# Design review: an antibody Fv against MazF

The binder covers a surface of the bacterial mRNA interferase MazF built from strands and their neighboring loops. An exposed, arginine-rich strand runs through the site, with a hydrophobic patch and the target's N-terminus nearby. All structures and outcomes described here are model predictions rather than experimental findings.

Target sequence: MSWRRFDIYLVNPEAALAEGHKGRPCVIVSPDEMNVQINTVIVAPLTTRGRAYPTRIPCHVAGKDSFIVLDQLRTVEKSRLTRRLGRLPQPSQVLLLEALAELFAE

Starting Fv: VH: EVQLVQSGAEVKKPGSSVKVSCKASGYTFTDLLMHWVRQAPGQGLEWIGEIDHEDGETNYNQKFKDRATLTVDKSTSTAYMELSSLRSEDTAVYYCARISPDWDEAIGFAIWGQGTLVTVSS VL: DIQMTQSPSSVSASVGDRVTITCKASQGINNPVAWYQQKPGKSPKLLIYASNKLQSGVPSRFSDSGSGTDFTLTISSLQPEDFATYFCQQSSPFYDTFGGGTKVEIK

The predicted pose of the binder on its target:
Amino acid sequence: MSWRRFDIYLVNPEAALAEGHKGRPCVIVSPDEMNVQINTVIVAPLTTRGRAYPTRIPCHVAGKDSFIVLDQLRTVEKSRLTRRLGRLPQPSQVLLLEALAELFAE
Amino acid sequence: EVQLVQSGAEVKKPGSSVKVSCKASGYTFTDLLMHWVRQAPGQGLEWIGEIDHEDGETNYNQKFKDRATLTVDKSTSTAYMELSSLRSEDTAVYYCARISPDWDEAIGFAIWGQGTLVTVSS
Amino acid sequence: DIQMTQSPSSVSASVGDRVTITCKASQGINNPVAWYQQKPGKSPKLLIYASNKLQSGVPSRFSDSGSGTDFTLTISSLQPEDFATYFCQQSSPFYDTFGGGTKVEIK
């Protein structure tokens, strides 16, 4: 098993501070070559809440309208990826890569 | 509303195979995993494996890896579990299951099929 | 592999009693466990999907606690409709494991 780009994982909080604290769904955005080489991946959170921003890519995941939150990219250790949930639909994969390229091009 | 509807009960002879279907309705299933779980009579639940509906990638419980095959038909929103080389101890109710699409509920399986009884007898 | 050892295997109790069911993981786990109720002939029903979060429609007499290796489900005041078998579930990135189950019987 390998940690693949575009897979959606439940990501635990960095500190397990209180009971009832739950993880957040995040999509792996780092390339597979990086994901196999080091103990961390780069993720973007998914949310059904909030409003549109240029860095928040609309997507349709699990029958719900969501946003991929590119303004909250973070590097996480693989041990915090605690449950594989699914995979980003291919149209959203294309939009994600286009948005990442635009975000970092200028 | 999400529903998982499974194929009907089956009676099989030892050494044969069975293929159970699980049709999803209510929303698109291309982005959440489908899980398969079985329960022998009077026994607990045993996880068989999971399949990614988007690209067909699978993970199996090592106990079943050599005999179980999970597949999907994306065009019909249907998942399949095939178990080969059946033995009497494979007699069980087989379930498909999914986590809730509500991300606050991502830990457990909130959505279950009705179960498919597979009886393996001579 | 993480194994979940559930106890007791069965319990007989009266309506109104407090019932406690435990699951012990073979090694420390970071996710909350999920808890299920299953009545004869029915699919499992999710009760608790995160620590202290009840699935919709689940009565408030159900609660859970625990961390690390020790987890409990508590029914604070047993009702006649609570006759069922209860399971815990551990989730990991690539595997799920269930406890062996606890059958709750009313005297």
């Amino acid at each position: 098993m390998s940690w693949r780009r575009f897979d959606i994982y439940l990501v635990n909080p960095e500190a397990a501070l209180a009971e009832g604290h739950k993880g957040r769904p995040c999509v792996i955005v780092s390339p597979d070559e990086m994901n196999v080489q080091i103990n961390t991946v780069i993720v973007a959170p998914l949310t059904t809440r909030g409003r549109a921003y240029p860095t928040r890519i609309p997507c349709h995941v699990a029958g719900k309208d969501s946003f991929i939150v590119l303004d909250q990219l973070r590097t996480v250790e693989k041990s915090r990826l605690t449950r594989r949930l699914g995979r980003l639909p291919q149209p959203s994969q294309v939009l994600l890569l286009e948005a990442l390229a635009e975000l970092f091009a200028e | 509303e999400v529903q998982l509807v499974q194929s009907g009960a089956e009676v099989k002879k030892p050494g044969s195979s069975v293929k159970v279907s699980c049709k999803a309705s209510g929303y698109t299933f291309t982005d959440l995993l489908m899980h398969w779980v079985r329960q022998a009579p009077g026994q607990g639940l045993e996880w068989i494996g999971e399949i990614d509906h988007e690209d067909g990638e699978t993970n199996y419980n090592q106990k079943f890896k050599d005999r179980a095959t999970l597949t999907v038909d994306k065009s019909t929103s249907t998942a399949y579990m095939e178990l080969s080389s059946l033995r009497s101890e494979d007699t069980a109710v087989y379930y498909c299951a999914r986590i809730s699409p509500d991300w606050d509920e991502a830990i457990g399986f909130a959505i279950w099929g009705q179960g498919t009884l597979v009886t393996v007898s001579s | 592999d993480i194994q979940m050892t559930q106890s007791p295997s069965s319990v007989s109790a009266s309506v109104g009693d407090r019932v406690t069911i435990t699951c012990k993981a073979s090694q420390g786990i970071n996710n909350p466990v999920a808890w299920y109720q299953q009545k004869p002939g029915k699919s499992p029903k999710l009760l608790i999907y995160a620590s202290n979060k009840l699935q919709s429609g689940v009565p408030s007499r159900f609660s859970d606690s625990g961390s690390g290796t020790d987890f409990t489900l508590t029914i604070s005041s047993l009702q006649p409709e609570d006759f069922a078998t209860y399971f815990c579930q551990q989730s990991s990135p690539f595997y799920d494991t269930f406890g062996g189950g606890t059958k709750v019987e009313i005297k």

Numbering is sequential along each chain. Binder residues are marked heavy or light, and all others belong to MazF. Each step is compared with the working design, the best one up to that point.

## 1. Heavy A106Y, light N52K and light P93L

These mutations are computed to be neutral together and are not kept. Heavy Tyr106 gives up a backbone hydrogen bond to Arg83 and lies against Leu10, Pro25 and Leu85. Light Leu93 exchanges Trp3 for Tyr9 and more contact with the strand, while light position 52 stays off the target. Heavy Ile107 loses Leu10 and Arg83, so gains and losses may cancel.

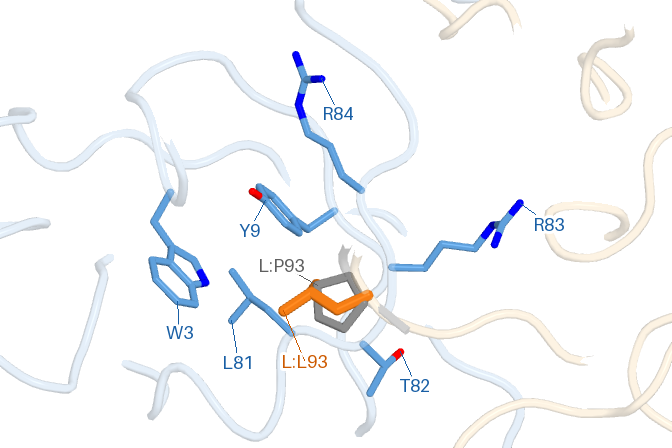
Light P93L near Trp3, Tyr9 and Thr82, with the old side chain gray, the new one orange and target residues blue. These views use one predicted model apiece and draw its polar contacts as dashes; the text goes by what most predictions agree on, which may be fewer bonds.

## 2. Heavy T30F, heavy W103P and light S91T

The combination is computed to be unfavorable. Heavy Trp103 spans Pro25, Leu46 and Val61, whereas proline reaches only Pro25. Light Thr91 loses the serine's hydrogen bond to Arg83, and heavy Phe30 finds no lasting partner. Reduced hydrophobic cover and the missing bond are both plausible causes.

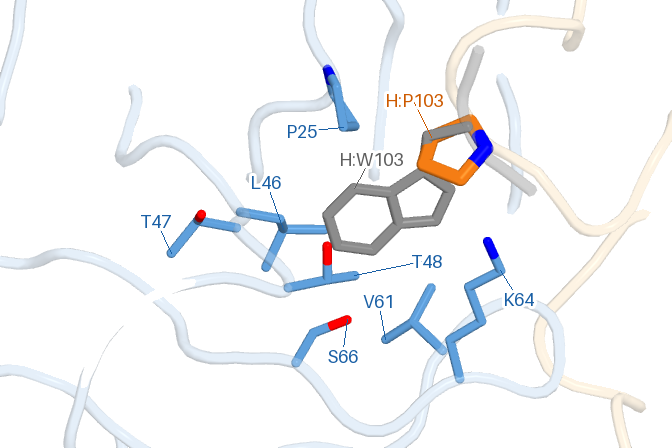
Heavy W103P with Pro25, Leu46 and Val61.

## 3. Heavy N59M and heavy D104Y

This pair is also computed to be unfavorable. Heavy position 59 loses Met1, and heavy position 104 moves from Lys22 to Pro25. Removing an acid from beside a lysine may contribute, but neither mutation is tested alone.

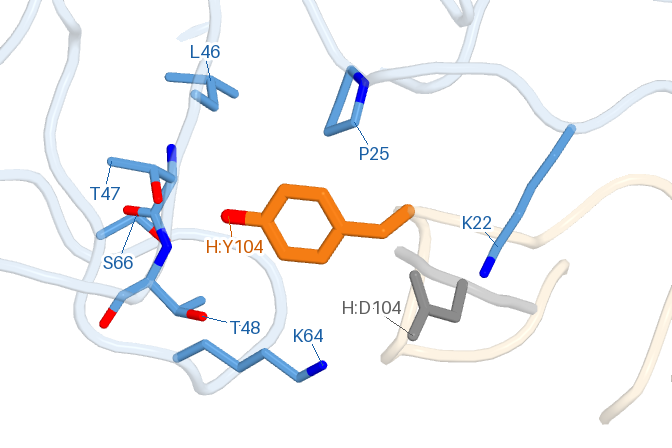
Heavy D104Y with Lys22 and Pro25.

## 4. Heavy L33F

On its own, this mutation is computed to be unfavorable. Phenylalanine keeps the backbone hydrogen bond with Leu85 but no longer packs against that residue, and heavy Asp52 loses its salt bridge to Arg84. The rigid ring probably fits the strand less well than leucine and disturbs the neighboring acidic loop.

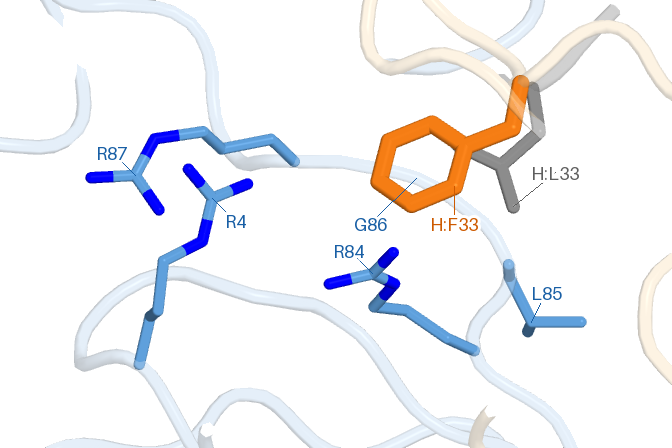
Heavy L33F beside Arg84, Leu85 and Gly86.

## 5. Heavy L32Y and light D96E

The computed effect is neutral, and the starting Fv remains the working design. Heavy Tyr32 hydrogen-bonds to the Ala62 backbone, but heavy Asp31 loses its own bond there, suggesting an even trade. Light Glu96 preserves the salt bridge to Arg83.

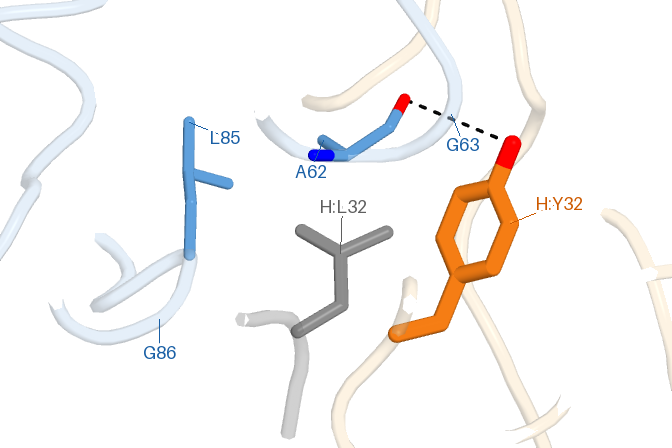
Heavy L32Y beside Ala62 and Gly63.

## 6. Heavy E57D

Shortening this acid is computed to be favorable, and the mutation enters the working design. Glutamate pairs only with Arg4. Aspartate keeps that salt bridge, adds one to Arg84 and hydrogen-bonds to the Met1 backbone. One methylene fewer appears to place the same charge where both arginines can share it.

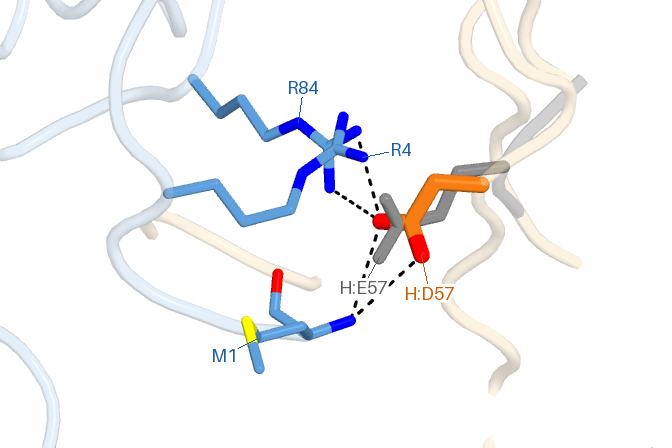
Heavy E57D with Met1, Arg4 and Arg84.

## 7. Heavy D102Y and heavy D104Q

Replacing both acids is computed to be unfavorable. Heavy Tyr102 rests against Lys64 where aspartate forms a salt bridge, and heavy Gln104 settles on Pro25 in place of several glancing contacts. The new packing probably fails to repay the lost charge attraction.

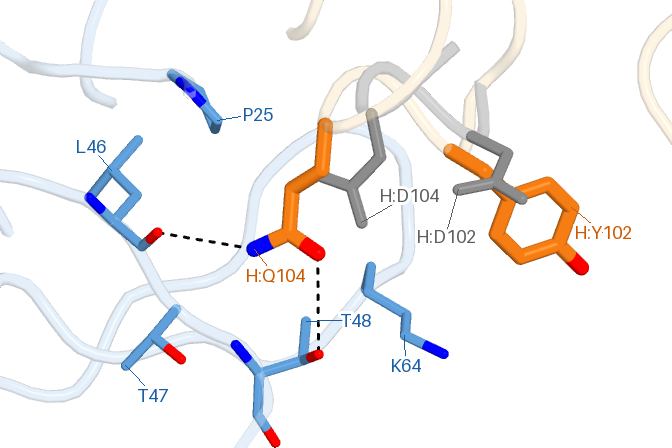
Heavy D102Y and D104Q with Pro25 and Lys64.

## 8. Heavy I99D

This mutation is computed to be strongly unfavorable. Aspartate gains a salt bridge to Arg83 but abandons the isoleucine's contact with Leu85. A carboxylate is costly to strip of water, and in this partly hydrophobic setting the ion pair likely cannot cover that cost.

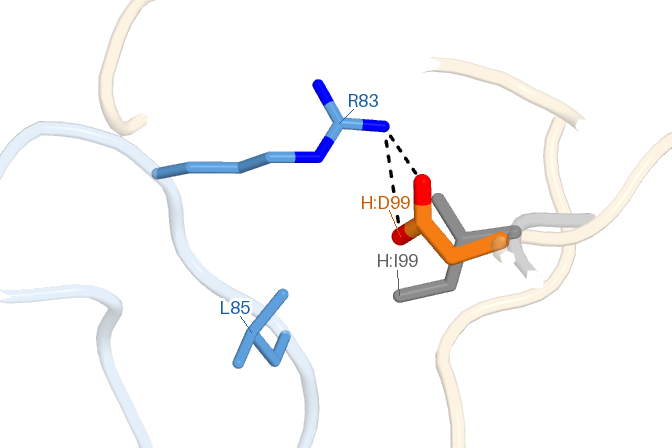
Heavy I99D with Arg83 and Leu85.

## 9. Heavy I107Y and light F94H

Together these are computed to be favorable, and both are carried forward. Heavy Tyr107 retains Leu10, packs against Thr82 and Arg83, and trades a backbone hydrogen bond to Arg83 for a bond to Thr82. Light His94 keeps the phenylalanine's neighbors, reaches Arg84 and hydrogen-bonds to Ser2 and Tyr9. Polar rings seem to suit this mixed surface, though their separate contributions are unknown.

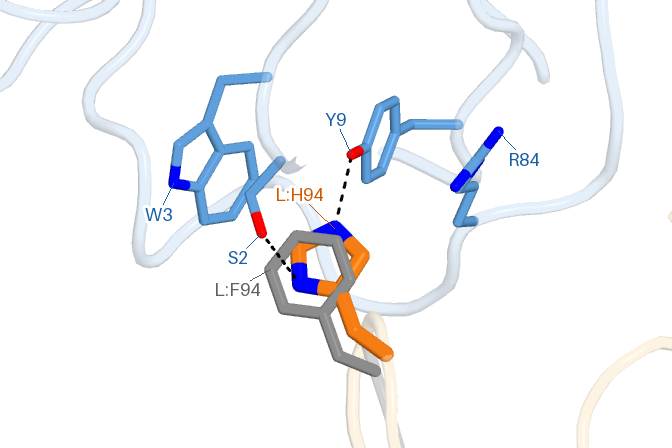
Light F94H among Ser2, Trp3, Tyr9 and Arg84.

## 10. Heavy D104S

Serine is computed to be neutral and is not adopted. The aspartate only grazes Lys22 in this working design, so there may be little to lose. The salt bridge from heavy Asp102 to Lys64 also disappears without evident cost.

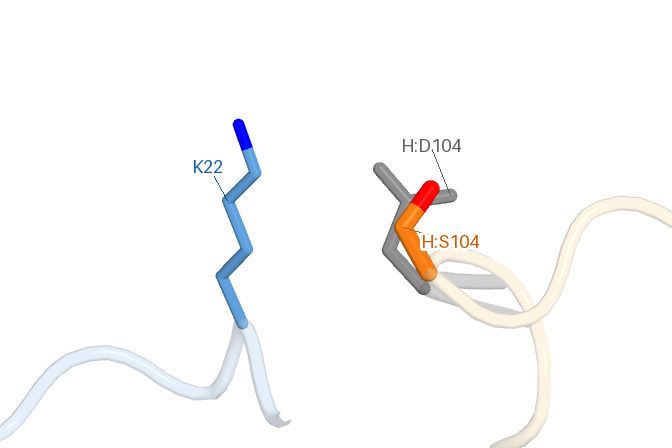
Heavy D104S near Lys22.

## 11. Heavy L33F, heavy D55E and light H94V

The set is computed to be strongly unfavorable. Heavy Phe33 again loses packing with Leu85, and heavy Glu55 holds Arg87 but releases Arg4. Light Val94 keeps only Arg84 of the histidine's partners. Heavy Asp52 and heavy Asp57 both lose their salt bridges to Arg84, so the penalty probably has several sources.

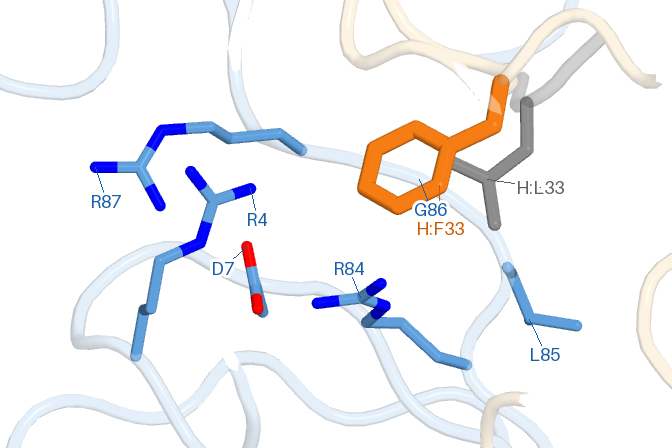
Heavy L33F with Arg4, Arg84, Leu85 and Arg87.

## 12. Heavy L33Y and light S91E

Here too the computed result is strongly unfavorable. Heavy Tyr33 adds hydrogen bonds to Arg4 and Asp7, and light Glu91 adds a salt bridge to Arg83. Yet, as with phenylalanine, packing with Leu85 and the link from heavy Asp52 to Arg84 vanish. That pattern points to the ring, although an extra acid near light Asp96 could also hurt.

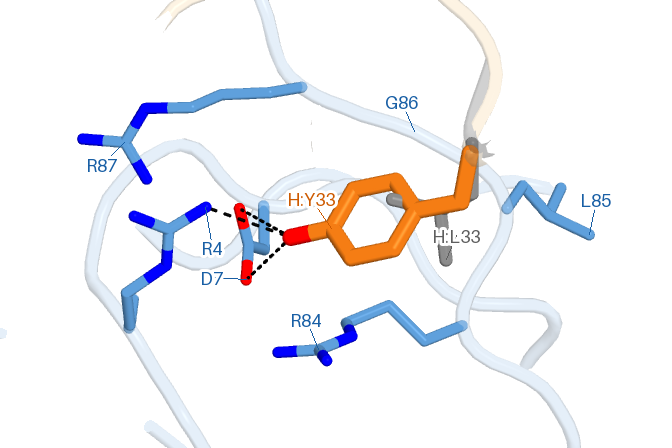
Heavy L33Y with Arg4, Asp7, Arg84 and Leu85.

## 13. Heavy I99L, light N30T and light P93T

This step is computed to be unfavorable. Heavy position 99 shifts from Leu85 to Arg83, and light position 30 loses a backbone hydrogen bond to His21. Light Thr93 gains bonds to the Leu81 and Thr82 backbones but drops the one with Arg84. The departure from Leu85 echoes step 8 and may matter here too.

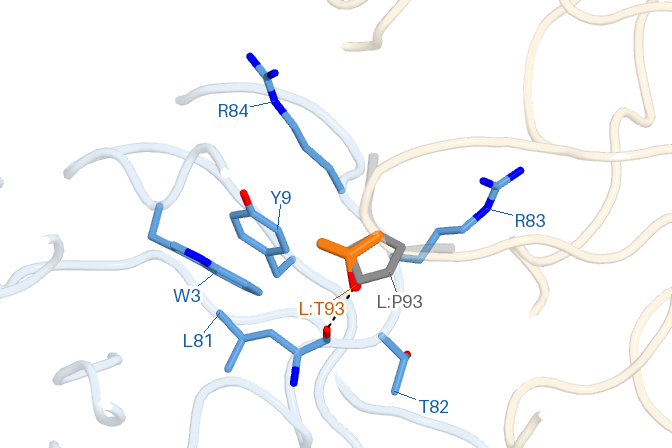
Light P93T with Trp3, Leu81, Thr82 and Arg84.

## 14. Heavy W103L, heavy A106G and light K53N

The trio is computed to be favorable and joins the working design. Heavy Leu103 keeps Pro25 and Leu85 while leaving Val61 and Ala62, heavy Gly106 retains the backbone bond to Arg83, and light Asn53 brushes Gly20 and Lys22.

Nearby, heavy Asp104 forms a salt bridge with Lys22, and heavy Tyr107 reaches Lys22 and the Gly23 backbone. Smaller side chains may let CDR-H3 settle against this loop, and removing a lysine may ease repulsion. No single mutation can be credited.

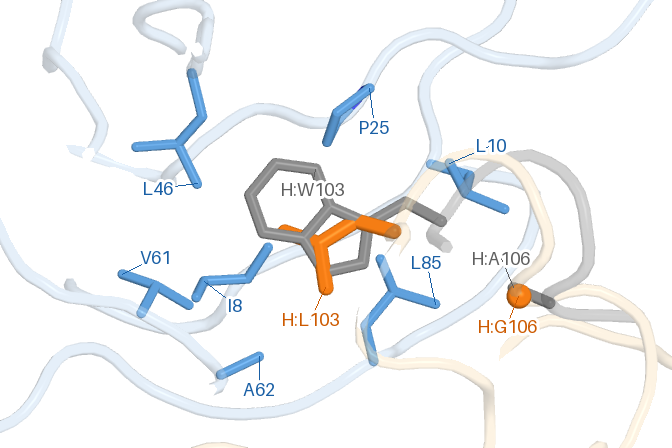
Heavy W103L and A106G with Leu10, Pro25, Val61 and Leu85.

## 15. Heavy D104E and light S91A

These mutations are computed to make no appreciable difference and are left out. Heavy Glu104 exchanges the Lys22 salt bridge for fleeting contacts, while light Ala91 still lies against Arg83. That salt bridge therefore seems dispensable.

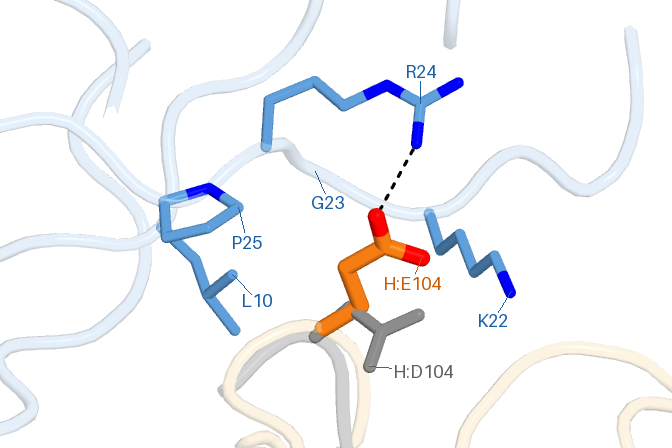
Heavy D104E near Lys22, Gly23 and Pro25.

## 16. Heavy D57W and light Q89E

The pair is computed to be unfavorable. Heavy Trp57 touches Arg4 and Arg84 but forfeits the aspartate's salt bridges and its bond to Met1. Light Glu89 gains a salt bridge to Arg83, apparently too little to compensate.

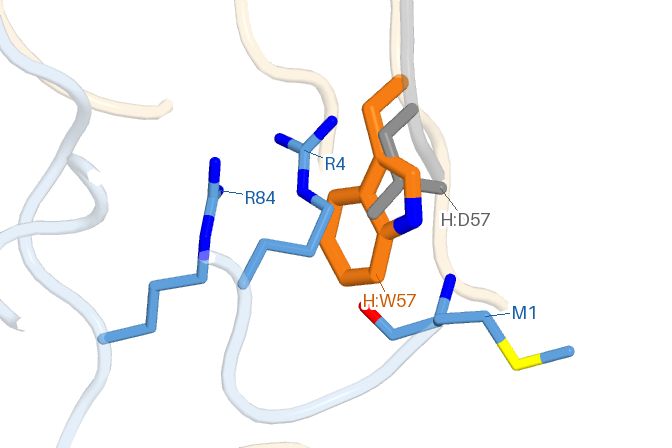
Heavy D57W with Met1, Arg4 and Arg84.

## 17. Heavy L103N, heavy Y107F and light D96L

In combination, these are computed to be unfavorable. Heavy Asn103 leaves Pro25 and Leu85. Heavy Phe107, lacking the hydroxyl, loses the bonds to Gly23 and Thr82, and light Leu96 cannot form the salt bridge to Arg83. Any of these losses could contribute.

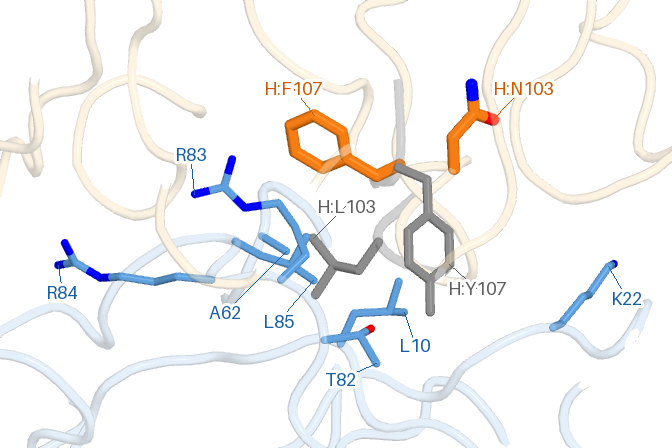
Heavy Y107F and L103N with Leu10, Thr82, Arg83 and Leu85.

## What MazF asks of a binder

The best design is the one from step 14, computed to be far more favorable than the start. It carries heavy E57D, W103L, A106G and I107Y, with light K53N and F94H.

Final Fv: VH: EVQLVQSGAEVKKPGSSVKVSCKASGYTFTDLLMHWVRQAPGQGLEWIGEIDHEDGDTNYNQKFKDRATLTVDKSTSTAYMELSSLRSEDTAVYYCARISPDLDEGYGFAIWGQGTLVTVSS VL: DIQMTQSPSSVSASVGDRVTITCKASQGINNPVAWYQQKPGKSPKLLIYASNNLQSGVPSRFSDSGSGTDFTLTISSLQPEDFATYFCQQSSPHYDTFGGGTKVEIK

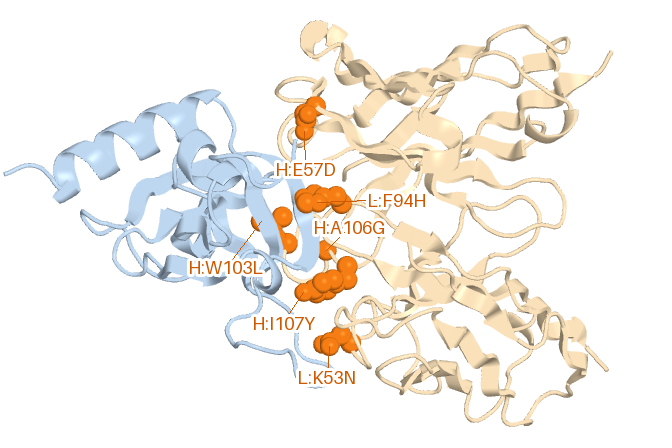
The final complex, with MazF pale blue, the binder pale orange and side chains that differ from the start as orange spheres.

The predictions favor short acids facing Arg4, Arg84 and Arg87. Aspartates at heavy 52, 55 and 57 fill this role, with the clearest evidence at heavy 57. Light 96 supplies an acid for Arg83, and glutamate appears tolerated there.

Around Leu85, they favor aliphatic side chains: leucine at heavy 33, isoleucine at heavy 99 and, less certainly, leucine at heavy 103. Rings that both pack and hydrogen-bond, tyrosine at heavy 107 and histidine at light 94, are favored as a pair. Heavy Leu33 and light Pro93 also hold the target's strand through backbone hydrogen bonds, whereas heavy 104 is more permissive, accepting serine or glutamate.

The predictions argue against aromatic rings at heavy 33, an acid at heavy 99 and, from combined mutations only, proline or asparagine at heavy 103 and tryptophan at heavy 57. Every step that adds another acid at Arg83 also sacrifices an existing contact and is computed to be unfavorable, so a new salt bridge needs weighing against what is lost with it.